Biochemist: Which surface of the target does this binder cover?

Structural biologist: A face of the beta sheet, with its adjoining loops, on small ribosomal subunit protein bS6 from the Patescibacteria group.

Biochemist: The target sequence is: MKENKIKYQIVVVLDPKVEKKEVFIDKIGDFIDGMGAKVAKKENLGTKELAYEIKENNKADFWILNVESEKNLKFNDFNVFLNREVNVIRYLILK

The starting design, an 84-residue helical minibinder, is: SEEERETLELKNAIFRFLDLMGPGLSTKEIDKINNSILSYIKDKKMAREILAYVRKKIQEVKDEKERRKMLAMVEKAMEKLEAQ

A model of the two together, with the target as the first chain:
Amino acid sequence: MKENKIKYQIVVVLDPKVEKKEVFIDKIGDFIDGMGAKVAKKENLGTKELAYEIKENNKADFWILNVESEKNLKFNDFNVFLNREVNVIRYLILK
Amino acid sequence: SEEERETLELKNAIFRFLDLMGPGLSTKEIDKINNSILSYIKDKKMAREILAYVRKKIQEVKDEKERRKMLAMVEKAMEKLEAQ
């Protein structure tokens, strides 16, 4: 059978003080839709302790986005997008 | 090569993420990281290096029961790697 989807998992680490986390996660999902891909599932892993303090936070809210695409994605614009977001402490793109 | 560059980028991203997570590591992150290593890191030496770093960072997890679970997961991933 033909391989028909490429799967990515994107871990997003949010500032715990973000008020409308799901709305913000949906904003990230909309960007991914604009890349020609689809967010198949969103998981909130909850608030977790960090190994070191970032932006005066020793905890953060962790999310996983399960992304499906028909083609290999280029994340250059996505990286620029997330690097500009003050609410995003870190992110990790897994393939 | 492009593949070599992508592999190095994945390794560096995993290391940076593990450095941040520390005591916040959970079995979900460990499972996803281990599977990514096994699926996409073709260089066995590099895969061993990354898994050894995962094992090291798991030691920062304070809950002994969770830490033991995560260590068992890494040991299983190491076994799978050597069987490839």
């Amino acid at each position: 059978m033909k391989e028909n989807k490429i799967k990515y998992q994107i871990v997003v680490v949010l500032d715990p003080k973000v008020e409308k986390k799901e709305v913000f996660i949906d904003k990230i999902g909309d960007f991914i839709d604009g890349m020609g891909a689809k967010v198949a599932k969103k998981e909130n892993l909850g608030t977790k302790e960090l190994a070191y303090e970032i932006k005066e936070n020793n905890k953060a809210d962790f999310w996983i986005l399960n992304v499906e695409s028909e083609k290999n994605l280029k994340f250059n614009d996505f990286n620029v997008f997330l690097n500009r977001e003050v609410n995003v402490i870190r992110y990790l793109i897994l393939k | 090569s492009e593949e070599e560059r992508e592999t190095l980028e994945l390794k560096n991203a995993i290391f940076r993420f593990l450095d941040l997570m520390g005591p916040g590591l959970s079995t979900k992150e460990i499972d996803k990281i281990n599977n990514s290593i096994l699926s996409y890191i073709k260089d066995k030496k590099m895969a061993r290096e990354i898994l050894a770093y995962v094992r090291k960072k798991i030691q920062e997890v304070k809950d002994e029961k969770e830490r033991r679970k995560m260590l068992a997961m890494v040991e299983k991933a190491m076994e799978k790697l050597e069987a490839q």

What are the comparisons based on?

Structural biologist: Both the structures and the outcomes, judged at the interface, are computed rather than measured. Each mutant is compared with its parent, the best design so far.

Biochemist: Which way does binding move with the binder mutations A13M and S26Y?

Structural biologist: Downward: predicted binding deteriorates. Position 13 is in helix 1 and position 26 in the following loop. Neither the starting design nor this mutant settles reliably on the target, so contacts cannot explain the difference. Both mutations are dropped.

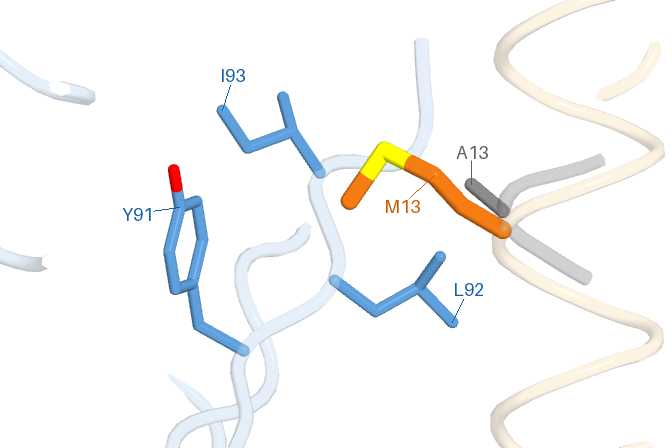
A13M near target Y91, L92 and I93, with the old side chain gray, the new one orange and target residues blue. Each close-up shows one of several predicted models, with close polar atoms joined by dashes; only those that persist from model to model count as bonds in the text.

Biochemist: Does E29I reduce affinity for the target?

Structural biologist: No, predicted affinity rises sharply. The binder now takes a defined position, with I29 in helix 2 resting against target L45. Isoleucine probably suits this hydrophobic spot, where burying a charged glutamate would be costly. This mutant becomes the parent.

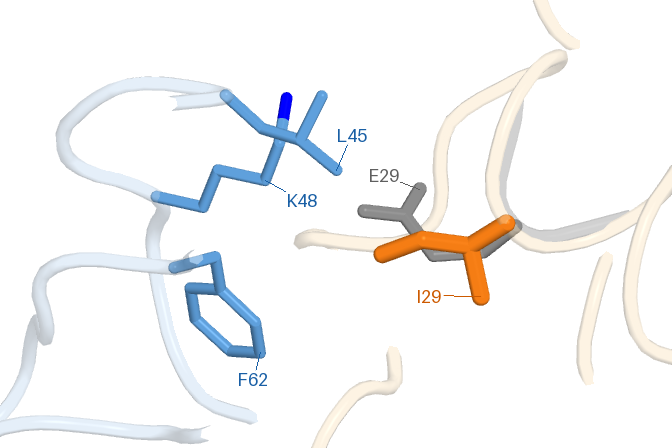
E29I with target L45, K48 and F62.

Biochemist: Where does S36Y land relative to that parent?

Structural biologist: Far below it in the predictions. Binder S36, in helix 2, lies against target L94 and hydrogen-bonds to the backbone of target K95. Tyrosine touches both residues but loses the bond. Helix 1 gains some packing, while the backbone of binder R16 loses its hydrogen bond to target R90, suggesting that the bulky ring shifts the binder. Serine stays.

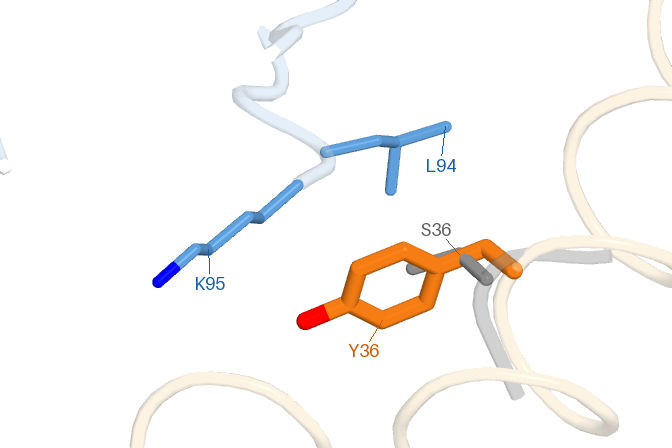
S36Y beside target L94 and K95.

Biochemist: How do R16L and L20F together affect recognition of the target?

Structural biologist: Recognition is predicted to suffer. In helix 1, R16 leans on target R90 despite their like charges, and bonds to it through its backbone; leucine makes no lasting contact. Binder F20 keeps the old leucine's contacts and also reaches target V13, I54 and I89. That wider hydrophobic coverage is evidently not enough, though either mutation could be responsible. Neither is kept.

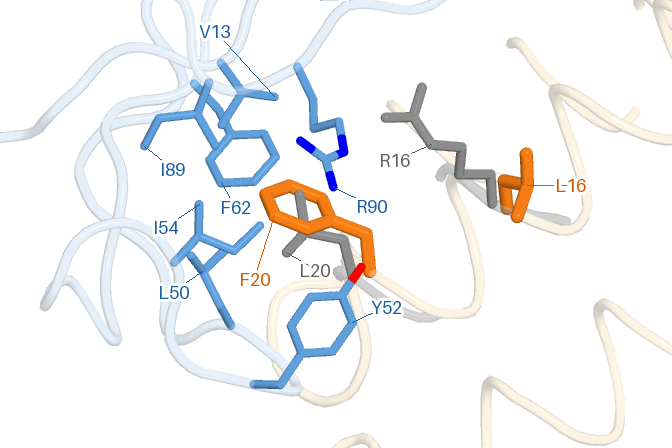
R16L and L20F with target residues including L50, Y52, I54 and R90.

Biochemist: In which direction does F17K take binding?

Structural biologist: Steeply downward, as modelled. F17 projects from helix 1 onto target V11, V13, F62 and L92, a hydrophobic patch on the sheet. With lysine, the binder can no longer be placed with confidence. The ring probably serves as an anchor that a flexible, charged side chain cannot replace, and the parent retains it.

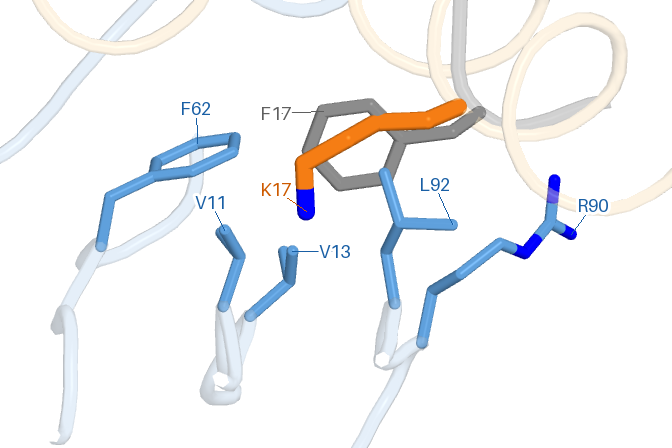
F17K, laid onto the parent's pose, with target V11, V13, F62, R90 and L92.

Biochemist: Does A13K lower affinity?

Structural biologist: No, predicted affinity seems steady. Alanine and lysine both only graze target L92. Position 13 appears to sit at the rim, where lysine could turn its charge toward water. With no clear gain, the parent is unchanged.

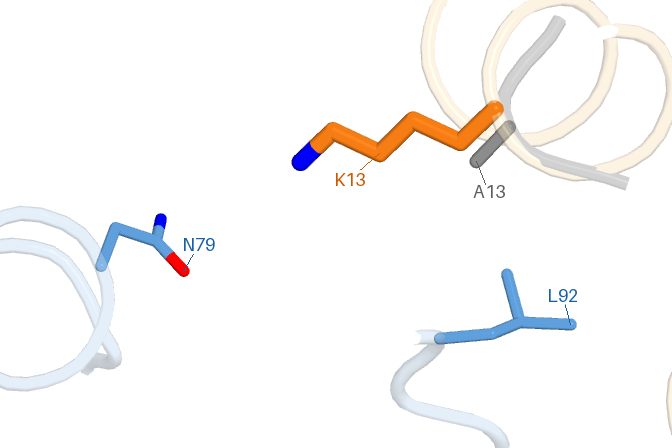
A13K near target N79 and L92.

Biochemist: Where does the mutant with S26E and S36R rank?

Structural biologist: It is predicted to fall far below the parent. Loop residue S26 only skims target L45 and K48, whereas glutamate rests against K48. Arginine at 36 contacts target L94 and K95 but gives up serine's hydrogen bond to the K95 backbone. Its bulk and positive charge may be unwelcome beside that lysine, but the two mutations cannot be separated here. Both are discarded.

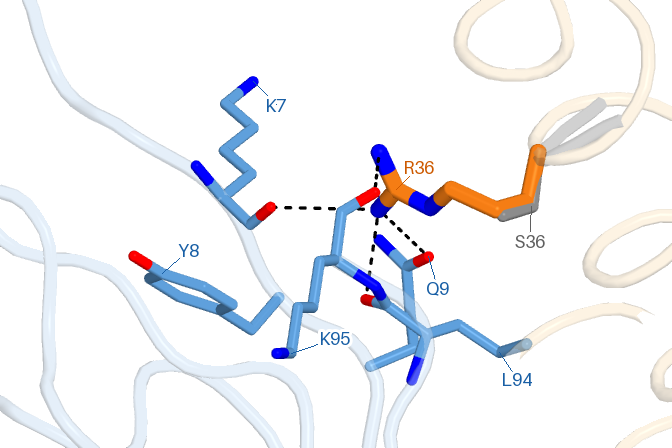
S36R with target K7, Y8, Q9, L94 and K95.

Biochemist: Help me understand what S36H does to recognition.

Structural biologist: Modelled recognition suffers. Histidine preserves both the contact with target L94 and the bond to the K95 backbone, and adds packing against K95. The hydrogen bond alone therefore seems insufficient, and serine's small size may matter too. Serine remains.

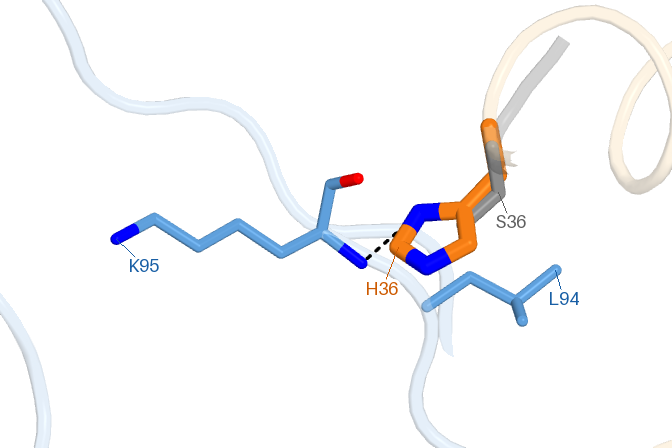
S36H next to target L94 and K95.

Biochemist: Which way does binding go with A13F plus K28N?

Structural biologist: Far downward, according to the prediction. K28 in helix 2 forms a salt bridge with target E43 and lies along target I64. The shorter, neutral asparagine loses the bridge and hardly reaches either residue. Phenylalanine at 13, like alanine, just brushes target L92. The lost charge pair is a plausible cause, although A13F may contribute. Neither goes forward.

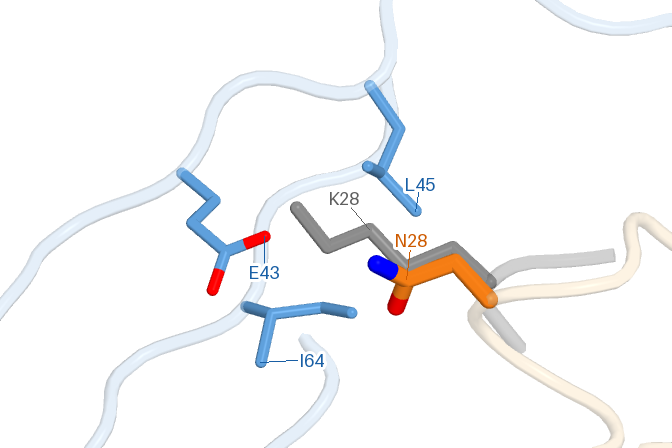
K28N with target E43, L45 and I64.

Biochemist: Does S36T cost any affinity?

Structural biologist: Yes, computed affinity drops greatly. Threonine keeps serine's contact with target L94 and its bond to the K95 backbone, and binder L20 gains a contact with target I54, so the contacts do not explain the loss. Perhaps even an extra methyl group fits poorly here. The parent stands.

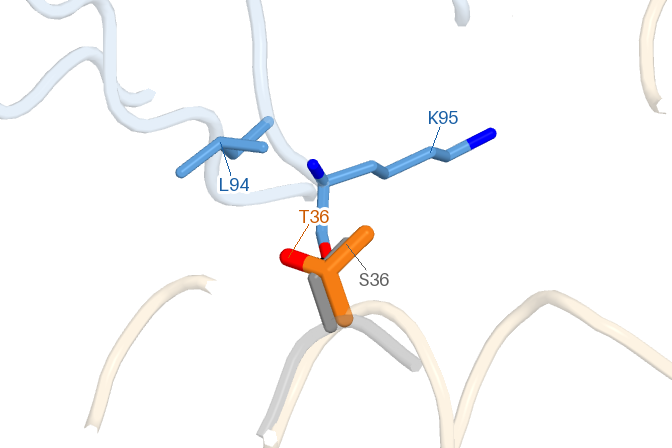
S36T beside target L94 and K95.

Biochemist: Where do I29L and S36Q together place the binder?

Structural biologist: Below the parent in predicted binding. Leucine at 29 still meets target L45 and adds V11. Glutamine at 36 maintains serine's interactions and also presses against target K95. Nothing obvious is lost, but a decline is consistent with the other enlargements at 36. The effect of I29L alone is unknown, and the pair is set aside.

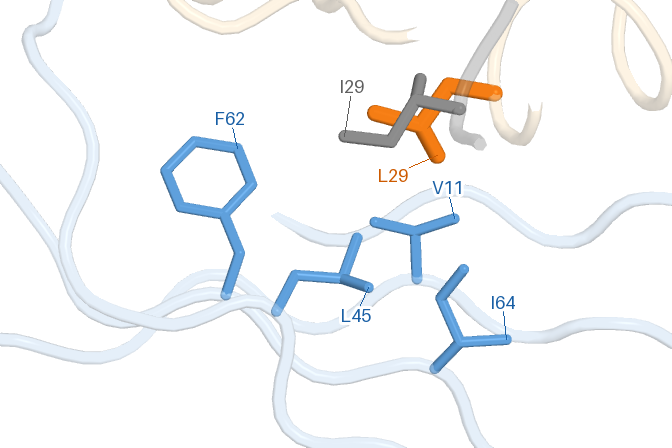
I29L among target V11, L45, F62 and I64.

Biochemist: What is the effect of K32F on recognition?

Structural biologist: Recognition is expected to worsen. Lysine and phenylalanine at this helix 2 position both lie against target Q9 and I64, so the contacts offer no clear reason. A rigid ring may be harder to accommodate than a flexible chain. The mutation is not kept.

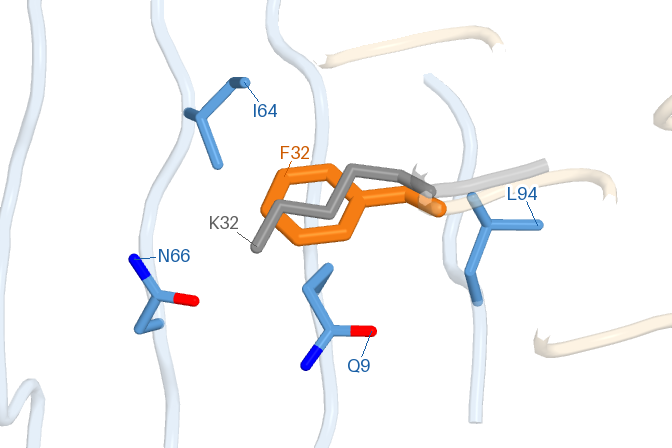
K32F with target Q9, I64, N66 and L94.

Biochemist: Does binding move up or down with A13I?

Structural biologist: Down, by a large predicted margin. Isoleucine makes real contact with target L92, which alanine scarcely reaches. Binder L20 picks up target I54, and the bond from binder R16 to target R90 disappears. Since lysine is tolerated at 13, length alone is unlikely to be the trouble; branching close to the backbone may nudge helix 1. Alanine stays.

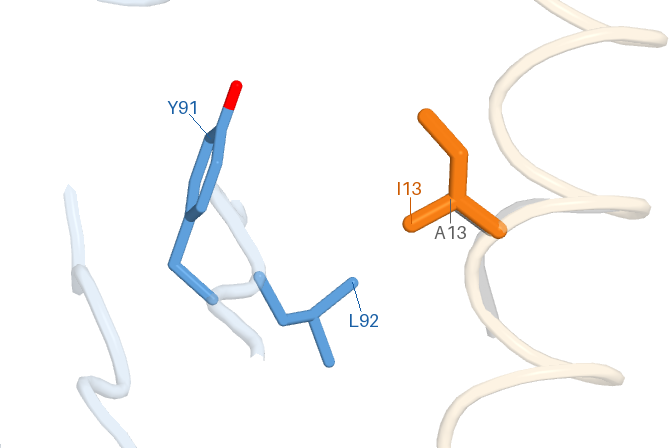
A13I near target Y91 and L92.

Biochemist: Does K32A weaken affinity?

Structural biologist: No, modelled affinity increases. Alanine gives up lysine's packing against target Q9 and I64 and only brushes Q9 and L94, while neighbouring binder I33 gains contact with L94. Removing bulk may let helix 2 sit closer to the sheet. The bond from binder R16 to target R90 is lost here too, so it seems dispensable. K32A joins E29I in the parent.

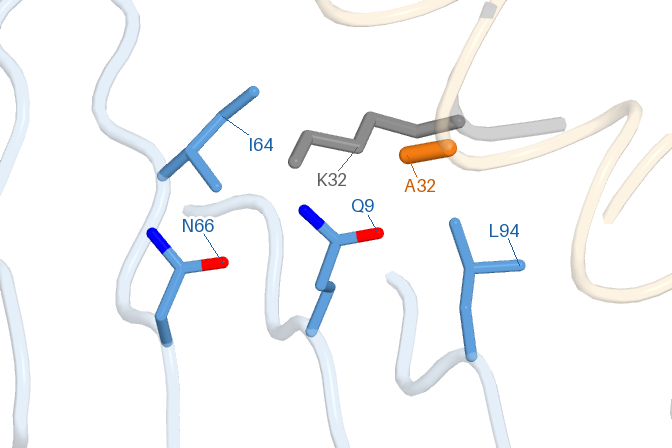
K32A with target Q9, I64, N66 and L94.

Biochemist: Where does the mutant with L20T and Y40E land?

Structural biologist: Above the parent, by prediction. Threonine at 20 keeps the backbone-to-backbone hydrogen bond with target A51 and the contact with Y52, but lets go of L50 and R90. Binder M21 takes up those two along with target V13, while binder F17 loses target F62. In helix 2, glutamate at 40 lies against target K95, as tyrosine does. The smaller threonine may make room for methionine, and a negative charge may suit the nearby lysine, but neither mutation can be credited alone. Both enter the parent.

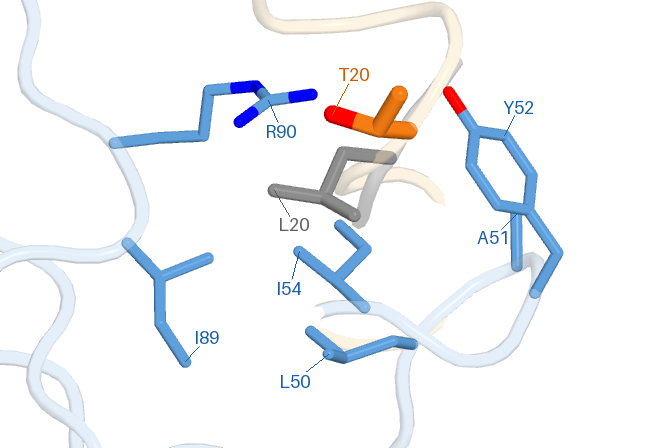
L20T with target residues including L50, A51, Y52 and R90.

Biochemist: How well does this parent recognise the target with only S36Q added?

Structural biologist: Much less well, the prediction says. Glutamine again keeps serine's interactions and adds packing against target K95. However, binder S39 loses its hydrogen bond to the K95 backbone, binder E40 leaves K95, and binder I14 leaves target L94. The longer side chain seems to keep its own contacts at the expense of those around it. S36 is retained.

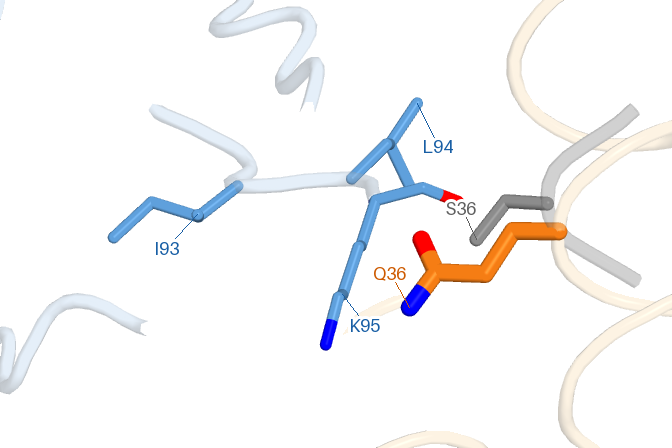
S36Q beside target I93, L94 and K95.

Biochemist: What direction does binding take with S26N and A32Q?

Structural biologist: Predicted binding falls steeply. Asparagine at 26 remains, like serine, at the edge of target L45 and K48. Glutamine at 32 contacts target Q9, as alanine does in this parent. Elsewhere, binder I14, K28 and I29 lose their packing against target L94, L45 and V11, respectively. Renewed bulk at 32 could lift helix 2, though a role for S26N cannot be excluded. Both are dropped.

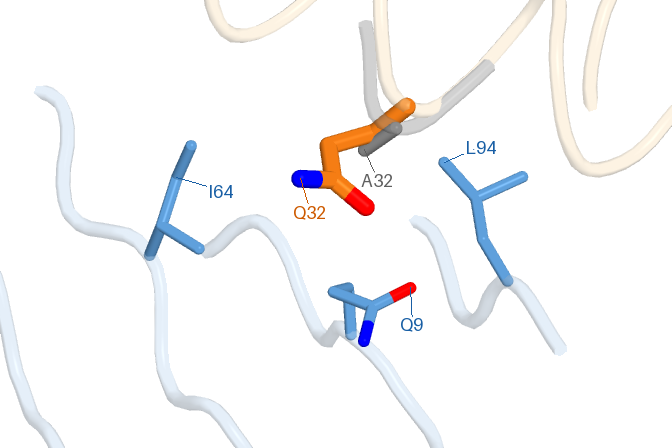
A32Q with target Q9, I64 and L94.

Biochemist: Does G24D reduce affinity?

Structural biologist: No, computed affinity looks about level. G24, at the end of helix 1, shares a backbone hydrogen bond with target E49. Aspartate bonds to the E49 backbone and engages target K48, and binder G22 gains a backbone bond to E49. However, two negative charges now sit close together, and binder T20 and M21 lose some packing. The gains and losses may cancel, and the parent keeps glycine.

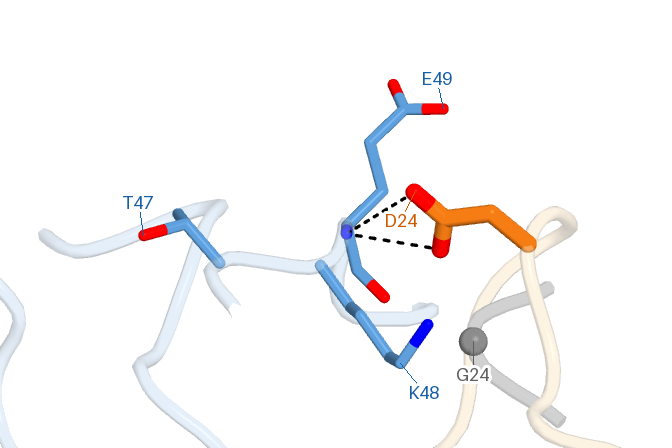
G24D, with the parent laid onto the mutant's pose, near target T47, K48 and E49.

Biochemist: Where do E40N and E60Q leave the binder relative to the parent?

Structural biologist: On par, as predicted. Asparagine at 40 trades packing against target K95 for a hydrogen bond to its backbone, while binder S39 loses its own bond there, which may be an even exchange. Position 60, in helix 3, hardly reaches target A51 with either side chain. Neither mutation is adopted.

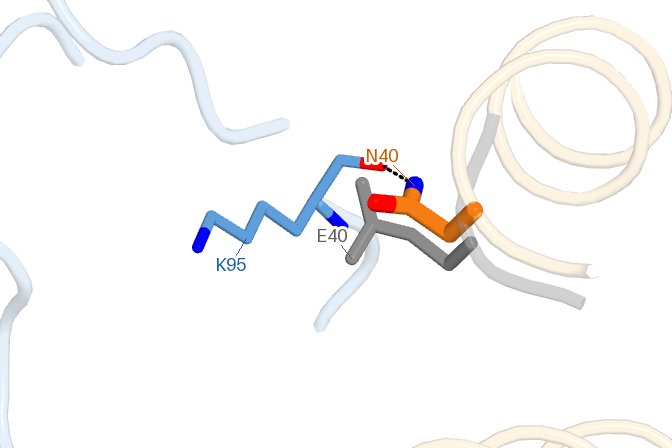
E40N beside target K95.

Biochemist: Which design is best overall?

Structural biologist: The one carrying L20T, E29I, K32A and Y40E. It has a confidently modelled interface and is predicted to bind far better than the start.

Its sequence is: SEEERETLELKNAIFRFLDTMGPGLSTKIIDAINNSILSEIKDKKMAREILAYVRKKIQEVKDEKERRKMLAMVEKAMEKLEAQ

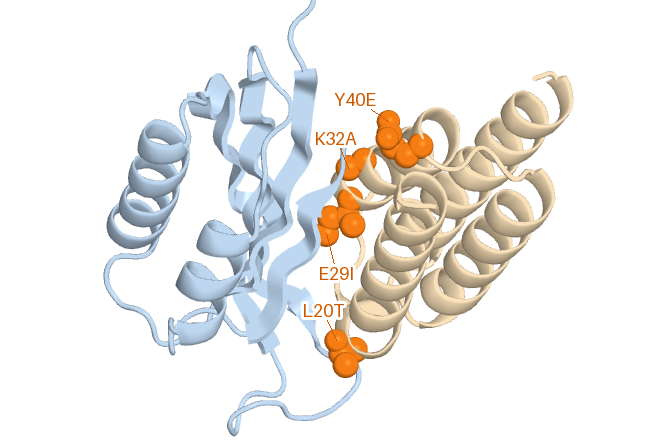
The whole final complex, with the target pale blue, the binder pale orange and the side chains that differ from the start as orange spheres.

Biochemist: So what does this target want from a binder?

Structural biologist: The predictions favour a hydrophobic centre laid across the sheet. The binder's aromatic F17 covers target V11, V13 and L92, and its aliphatic I29 covers V11, L45 and F62, with binder I14, M21 and I33 extending the patch. A charged residue at 17 or 29 fares much worse.

Around that centre, they favour well-placed polar contacts. The binder backbone at 20 and 24 pairs with target A51 and E49, while binder K28 and K62 form salt bridges with target E43 and E49. Binder S36 and S39 hold the backbone of target K95. Threonine at 20 and glutamate at 40 are favoured as a pair.

Finally, they favour small side chains at two places in helix 2: alanine at 32 and serine at 36, where even threonine is costly. Avoid adding bulk at either, and avoid isoleucine at 13, where alanine or a flexible lysine fits. On this surface, a larger side chain often gains local contacts while predicted binding as a whole declines.